User: A tryptophan stands out on one helix of this site, on the maturase-specific domain of a group II intron protein from Williamwhitmania taraxaci. I have a nanobody against it, numbered sequentially along its chain.

Target: MFAYTHYEHKVITNTNTNDMVAAIKAKLWQWQLKRKKKQADSLQQSTNLQHYVLMHKGTLRVMSARRIRNMRKKGILDKSFGWLRLNEIALYKTK

Starting nanobody: QVQLQESGGGLVQAGGSLRLSCAASGNLSGFLRLGWYRQAPGKERELVASINAAGNTNYADSVKGRFTISRDNAKNTVYLQMNSLKPEDTAVYYCAARRPPDILSSGVSLGGYDYWGQGTQVTVSS

Predicted structure:
């Protein structure tokens, strides 16, 4: 009885802590994504180059189409990587 | 470490409506694509509806005009509104989510999903 109650209390406490951390991370991610979209739009306006919001080295980043082409030309991206794949993996693309 | 949990399934008469919900433990807003799939007994799992990060939707021909997928990032939830239900819609319905791949990732198929729910039964009686 006591050991089972202690286990349930520990599990409940860990679950609540994990839920709070997940909720905070979700809000931070949403805020970061919104900010990156604004950054991408601003960069397109100032440079007249298309920009993408995507994952790079585990981080949310804004990248211009020119930078992505240079990465592909230098062999940093898989040679099978095409612009169709880019449009499918990006979270946002400027107009 | 994302878990998906469907709810809202059940028994309904033909012509009726149900709304399925999929709650995510984690950051649903960061997913590239979210989808609903279904599997009837003895059949392969098939796409019902999907929605991507831009809000663009895709539907199976058999459900167009009757089903609507939507997402609420504030509630970390994706929905499937099912109207004008038919006995042929009877299946286990699964929620699925795809994470955005890193731009450095090799040429892995983009058609797959990284997380699946346990499923919810929808039964439409005639």

How do they meet?

Advisor: All structures and binding outcomes here come from computation, not experiment. The binder's CDR1 rests on that tryptophan, target W29. In CDR3, binder I103 sits among target L54, H56, I68, L77, F81 and I89 and pairs its backbone with M55, while binder D102 hydrogen-bonds to the backbone of target K57 and G58. The starting nanobody is the initial working design.

User: Do the binder changes S29E, R99P and S106G improve the fit?

Advisor: No, predicted binding is far worse. Binder S29 lay against target W29, while R99 and S106 in CDR3 made little contact. The mutant has no reliable pose, so the cause is unclear, though proline may distort CDR3.

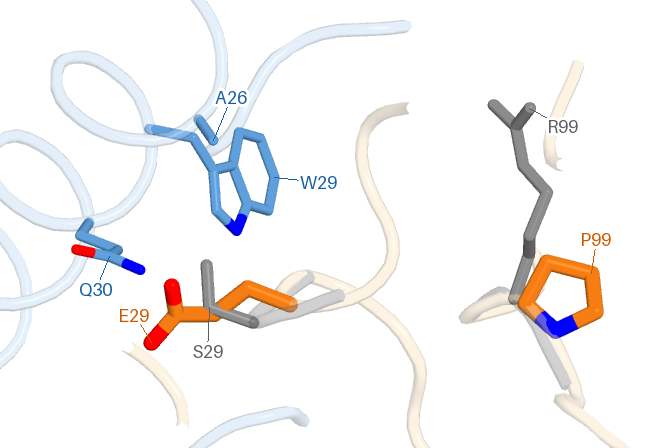
S29E and R99P overlaid on the earlier pose near target A26, W29 and Q30, with old side chains gray, new ones orange and target residues blue. In every panel, a dashed line is a polar contact in that particular model; the description keeps to bonds found in a majority of the models.

User: If I introduce N27Y, A54L and S105D, does binding go down?

Advisor: No, it is predicted to rise. Binder position 27 moves from target W29 to K25, and binder L28 and F31 settle against W29. In CDR2, leucine reaches target N87, A90 and Y92 where alanine had no steady contact, plausibly burying more surface. Binder D105, like the serine, only grazes target R85. All three changes enter the working design.

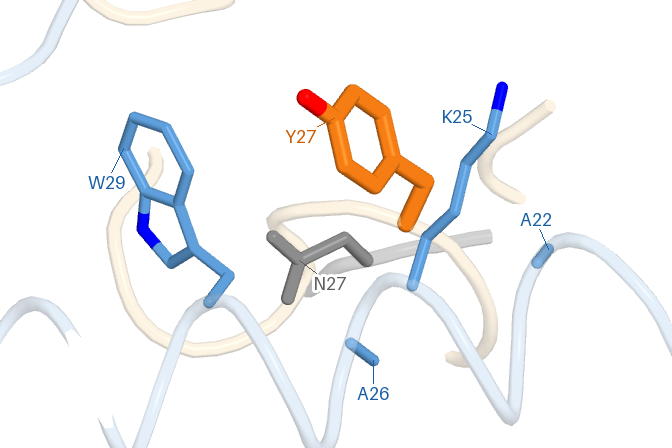
N27Y beside target K25, A26 and W29.

User: Would A53F, L54W and V108G bind less well than the working design?

Advisor: Yes, far less well in the prediction. Binder F53 adds target L33 to its L91 contact, and G108 gains a backbone bond to target R85, but W54 keeps only target N87. The pose shifts and binder L28 and F31 leave target W29, suggesting the rings crowd CDR2.

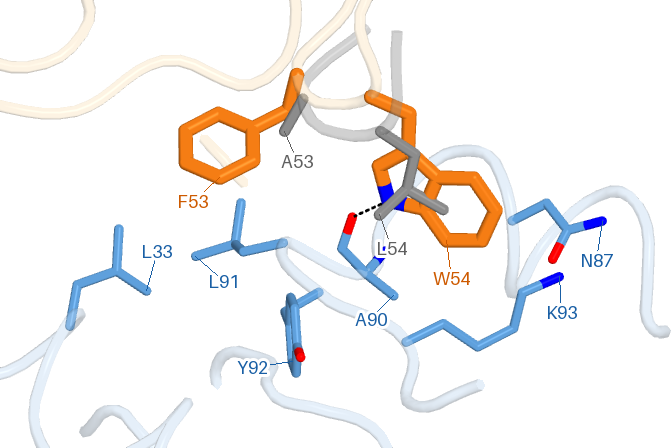
L54W and A53F near target L33, N87, L91 and Y92.

User: If N52Y, D102E and L110F were the only differences, would binding stay the same?

Advisor: No, it is expected to decrease. Binder Y52 loses the asparagine's hydrogen bonds to target N87 and E88, and the longer E102 bonds only to target G58. Binder F110 gains target F81, R85 and I89, but the pose shifts and binder I103 loses target I68 and F81.

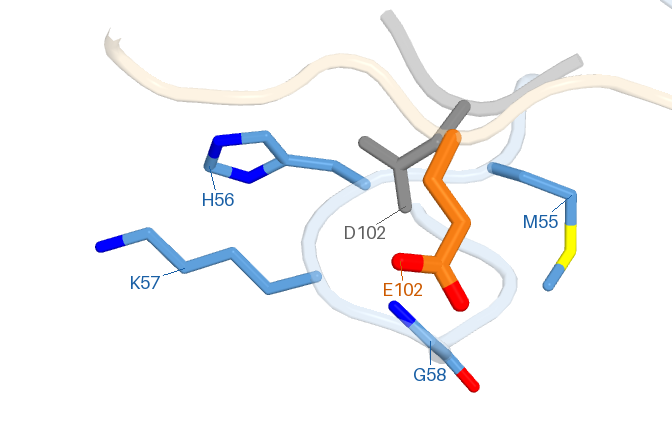
D102E beside target H56, K57 and G58.

User: In deciding what to keep, should I expect F31I, A53Y and L54Y to bind worse?

Advisor: Yes, far worse by prediction. Binder I31 gives up the phenylalanine's contacts with target W29, Q30 and L33. Binder Y53 adds target L33 and Y54 bonds to the backbone of target A90 and Y92, but binder N52 loses its bond to target N87. The gains apparently fail to cover the losses.

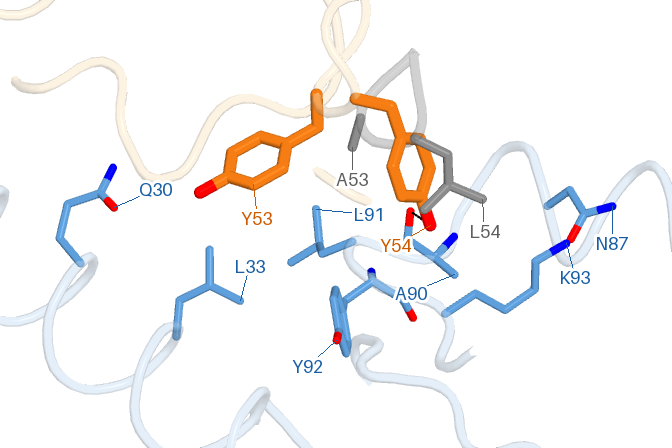
L54Y and A53Y near target L33, A90, L91 and Y92.

User: Do A53D, P100G and D102S make a better match?

Advisor: No, computed binding falls sharply, and no dependable pose emerges. Binder A53 and P100 both touched target L91, which probably suits neither a charge nor a missing side chain. Serine also removes the carboxylate beside target K57 and G58.

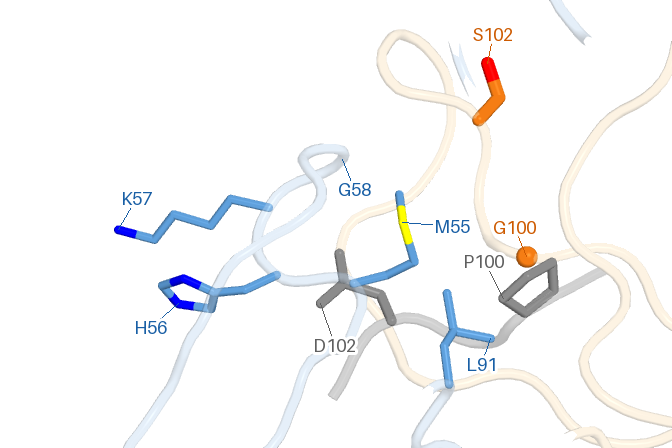
D102S and P100G overlaid on the earlier pose near target K57, G58 and L91.

User: With Y27F, P100F and L104F, does binding drop?

Advisor: Yes, the predicted drop is large. Binder F27 adds target A26, F100 stays on target L91, and F104 extends beyond target H56 and K57 to I76 and L77. Binder I103 loses target I68, perhaps nudged by its larger neighbor, but the contacts hardly explain so large a fall.

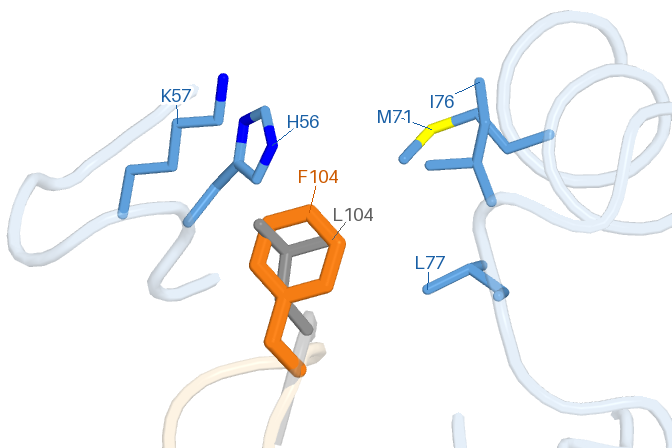
L104F among target H56, K57, I76 and L77.

User: Would a mutant with F31L, L54K and I103P bind more weakly?

Advisor: Yes, it is modelled as far weaker, with no trustworthy pose. Proline at binder 103 lacks both the amide hydrogen for backbone pairing and isoleucine's reach into the pocket. That is a likely cause, though the other changes also replace residues touching target W29 and Y92.

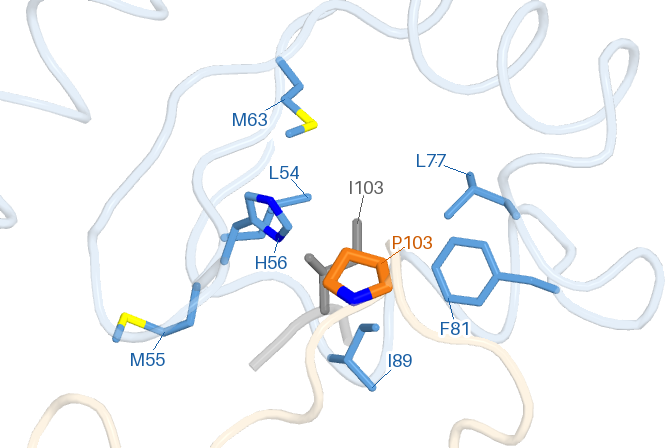
I103P by target L54, M55, L77 and F81.

User: With only G30N, P101V and S106G, would binding remain the same?

Advisor: No, it is predicted to increase. Where glycine had no steady contact, binder N30 bonds to the backbone of target A26 and lies against W29, which binder L28 and F31 leave. V101 and G106 in CDR3 only brush the target, while binder L32 gains target E88 and I89 and V108 bonds to R85. The new CDR1 anchor may be what helps, and the working design takes all three changes.

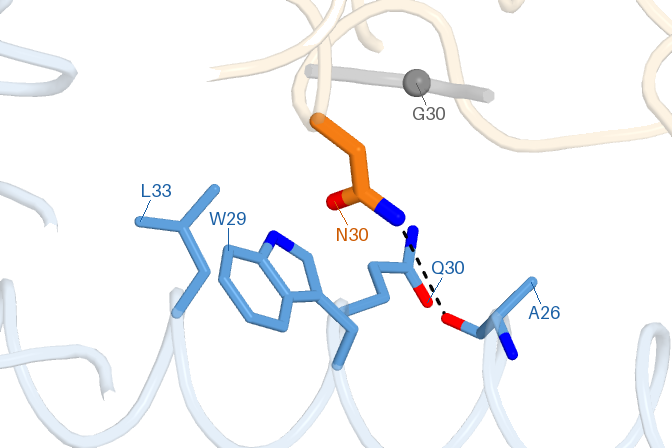
G30N beside target A26, W29 and Q30.

User: Should S29D, G111D and G112D bind worse than the working design?

Advisor: No, the prediction is better binding, and these changes carry forward too. Contacts do not explain it: binder D29 skims target Q30 and L33 as serine did, and CDR3 positions 111 and 112 have no steady contact before or after. Negative charge may suit a target so rich in lysine and arginine.

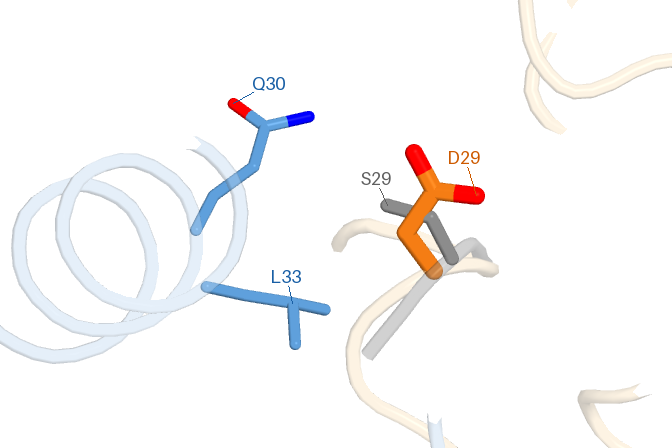
S29D near target Q30 and L33.

User: Do F31P, D102R and D105S improve complementarity?

Advisor: No, modelled binding is much worse. Binder R102 loses the bonds to target K57 and G58, probably because arginine cannot accept hydrogen bonds from backbone amides. Binder S105 drops a backbone bond to target R85. With proline at binder 31, neighboring N30 loses its bond to target A26.

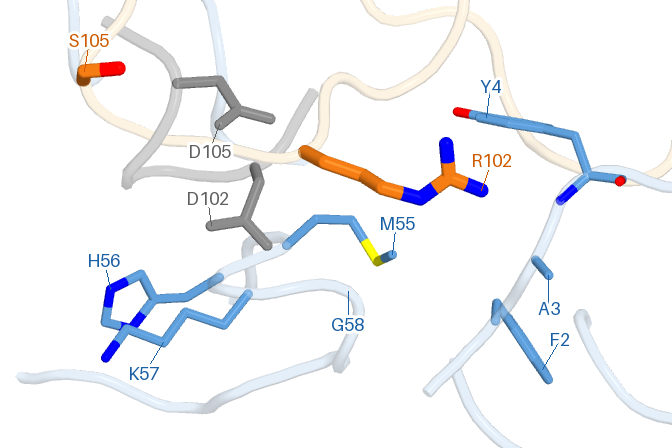
D102R and D105S, with target H56, K57 and G58.

User: If I make A53Y, L54S and D102I, does binding go down?

Advisor: Yes, steeply in the prediction, and the pose becomes uncertain. Tyrosine adds bulk beside target L91, serine offers less surface to target Y92 and K93, and isoleucine's side chain cannot hydrogen-bond to target K57 or G58. Any of these could contribute.

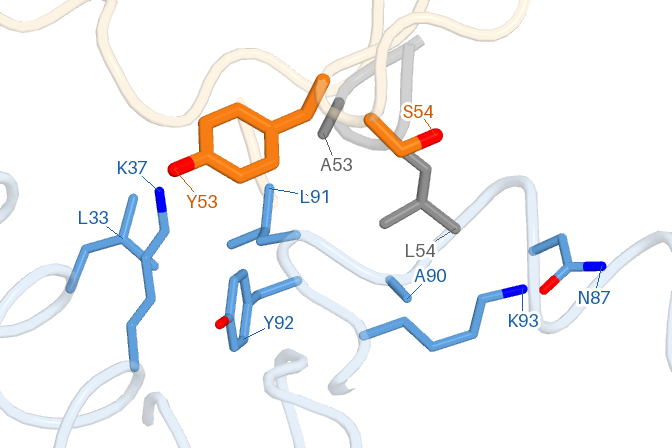
L54S and A53Y overlaid on the earlier pose near target L91, Y92 and K93.

User: Would Y27N, N30S and L54E bind less well?

Advisor: Yes, the computed loss is large. Binder Y27 by now covers target A26, K27 and Q30, and the smaller N27 and S30 all but release that helix. Binder E54 forms a salt bridge with target K37 but keeps only Y92 of leucine's partners, and binder N52 loses its hydrogen bonds.

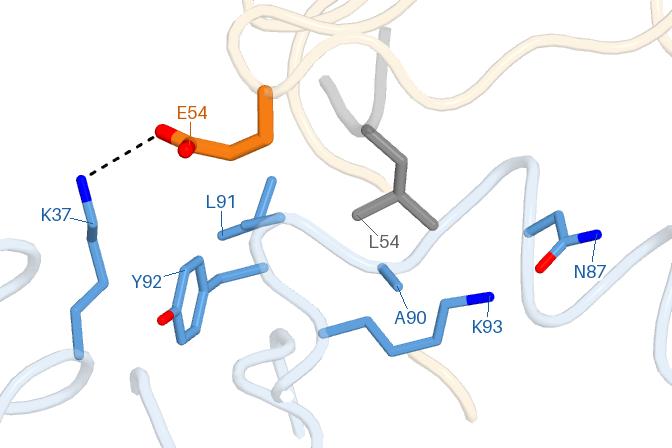
L54E near target K37 and Y92.

User: If just Y27L, L54Y and L104F differed, would binding hold steady?

Advisor: No, it is expected to fall a long way. Binder L27 keeps tyrosine's partners, Y54 trades target N87 for a bond to A90, and F104 adds target M71, I76 and L77. Yet binder N30 and N52 lose their bonds to the target backbone, so the added bulk may unseat the loops.

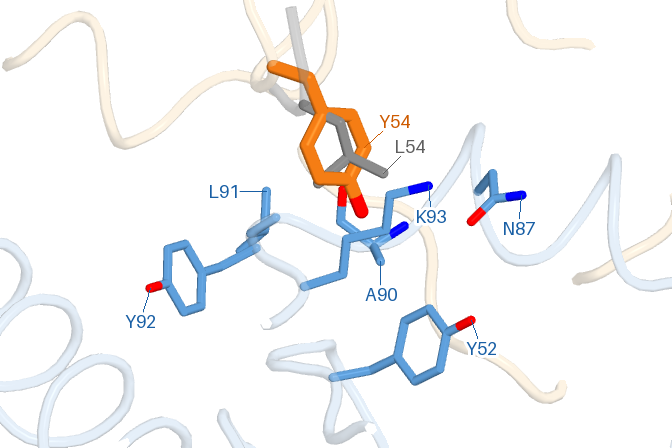
L54Y beside target A90, Y92 and K93.

User: Before choosing, should I expect worse binding from N52T, L54N and G106V?

Advisor: Yes, it is predicted to be worse. Binder N54 swaps packing for bonds to the backbone of target A90 and K93, and V106 gains target D78 and R85. But binder T52 no longer holds target N87 or E88, and binder R33 loses its salt bridge to E88, which may outweigh those gains.

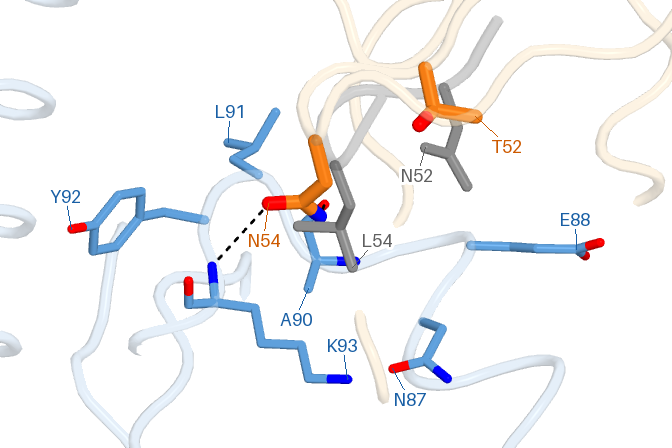
L54N and N52T near target N87, E88, A90 and K93.

User: Do F31T, L32Y and D102T improve the interface?

Advisor: No, predicted binding worsens greatly. Binder T31 gains target L33, but Y32 loses leucine's hold on target E88 and I89, and N30 leaves target A26 and W29. Binder T102 bonds to target M55 and K57 instead of K57 and G58, perhaps a poorer fit to that turn.

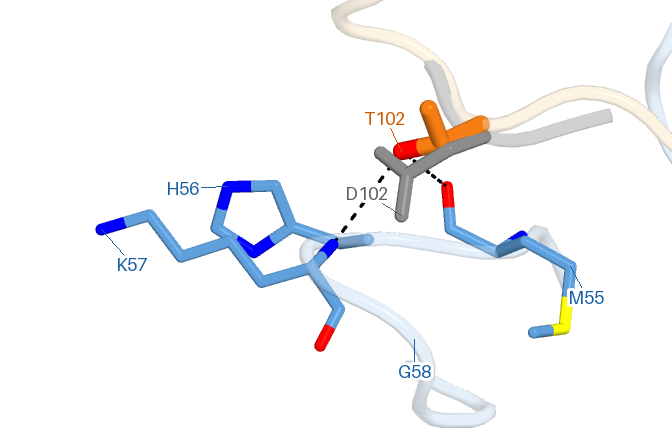
D102T beside target M55, K57 and G58.

User: If I introduce Y27K, I103M and L110Y, does binding decline?

Advisor: Yes, it declines in the model. Binder M103 keeps the backbone pairing and reaches target M63 and M71, though it loses I89, as does binder Y110. Binder K27 leaves the helix, possibly repelled by the target's lysines, and N30 loses its bond to target A26.

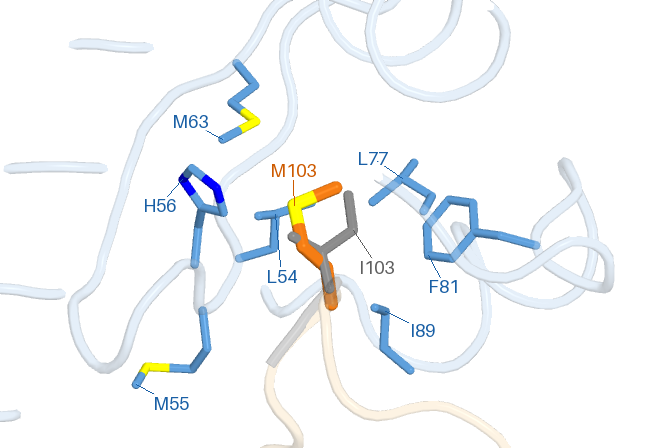
I103M among target L54, M63, L77 and F81.

User: Would N30E, R33T and L110F bind less well than the working design?

Advisor: Yes, less well by prediction. Binder E30 still touches target A26 and W29, but its carboxylate cannot donate asparagine's hydrogen bond. Binder T33 forfeits the salt bridge to target E88, N52 loses its E88 bond too, and F110 loses target I89.

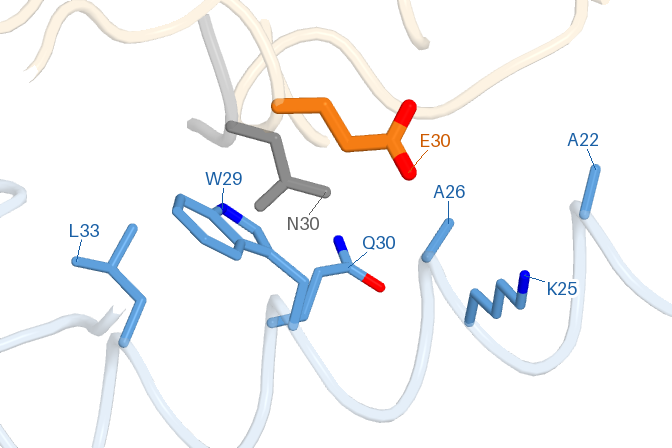
N30E beside target A26, W29 and Q30.

User: Which design comes out best?

Advisor: The working design with N27Y, S29D, G30N, A54L, P101V, S105D, S106G, G111D and G112D. It is predicted to bind far better than the start, with a confidently modelled interface.

Final nanobody: QVQLQESGGGLVQAGGSLRLSCAASGYLDNFLRLGWYRQAPGKERELVASINALGNTNYADSVKGRFTISRDNAKNTVYLQMNSLKPEDTAVYYCAARRPVDILDGGVSLDDYDYWGQGTQVTVSS

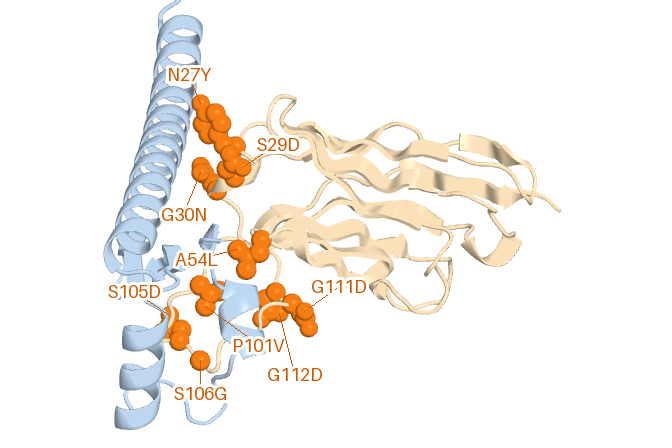
The final complex, target pale blue and binder pale orange, with side chains that differ from the start as orange spheres.

User: What does this target want from a binder?

Advisor: Changes came in groups, so single-position preferences are inferences. In CDR3, the predictions favor isoleucine at binder 103, filling the hydrophobic pocket and pairing with target M55. Beside it they favor aspartate at 102, for the backbone of target K57 and G58, and leucine at 104.

Around target N87 to K93, they favor a small A53, nonpolar L32, L54, P100 and L110, and the polar pair R33 and N52 holding target E88. On the tryptophan's helix, they favor binder Y27 for packing and N30 as a hydrogen-bond donor. Extra negative charge at the periphery may help.

They disfavor mutants that replace binder D102, put prolines into the loops, or place aromatic rings at binder 53, 54, 104 or 110. Added contacts repeatedly accompany weaker predicted binding when existing hydrogen bonds or pocket contacts are lost.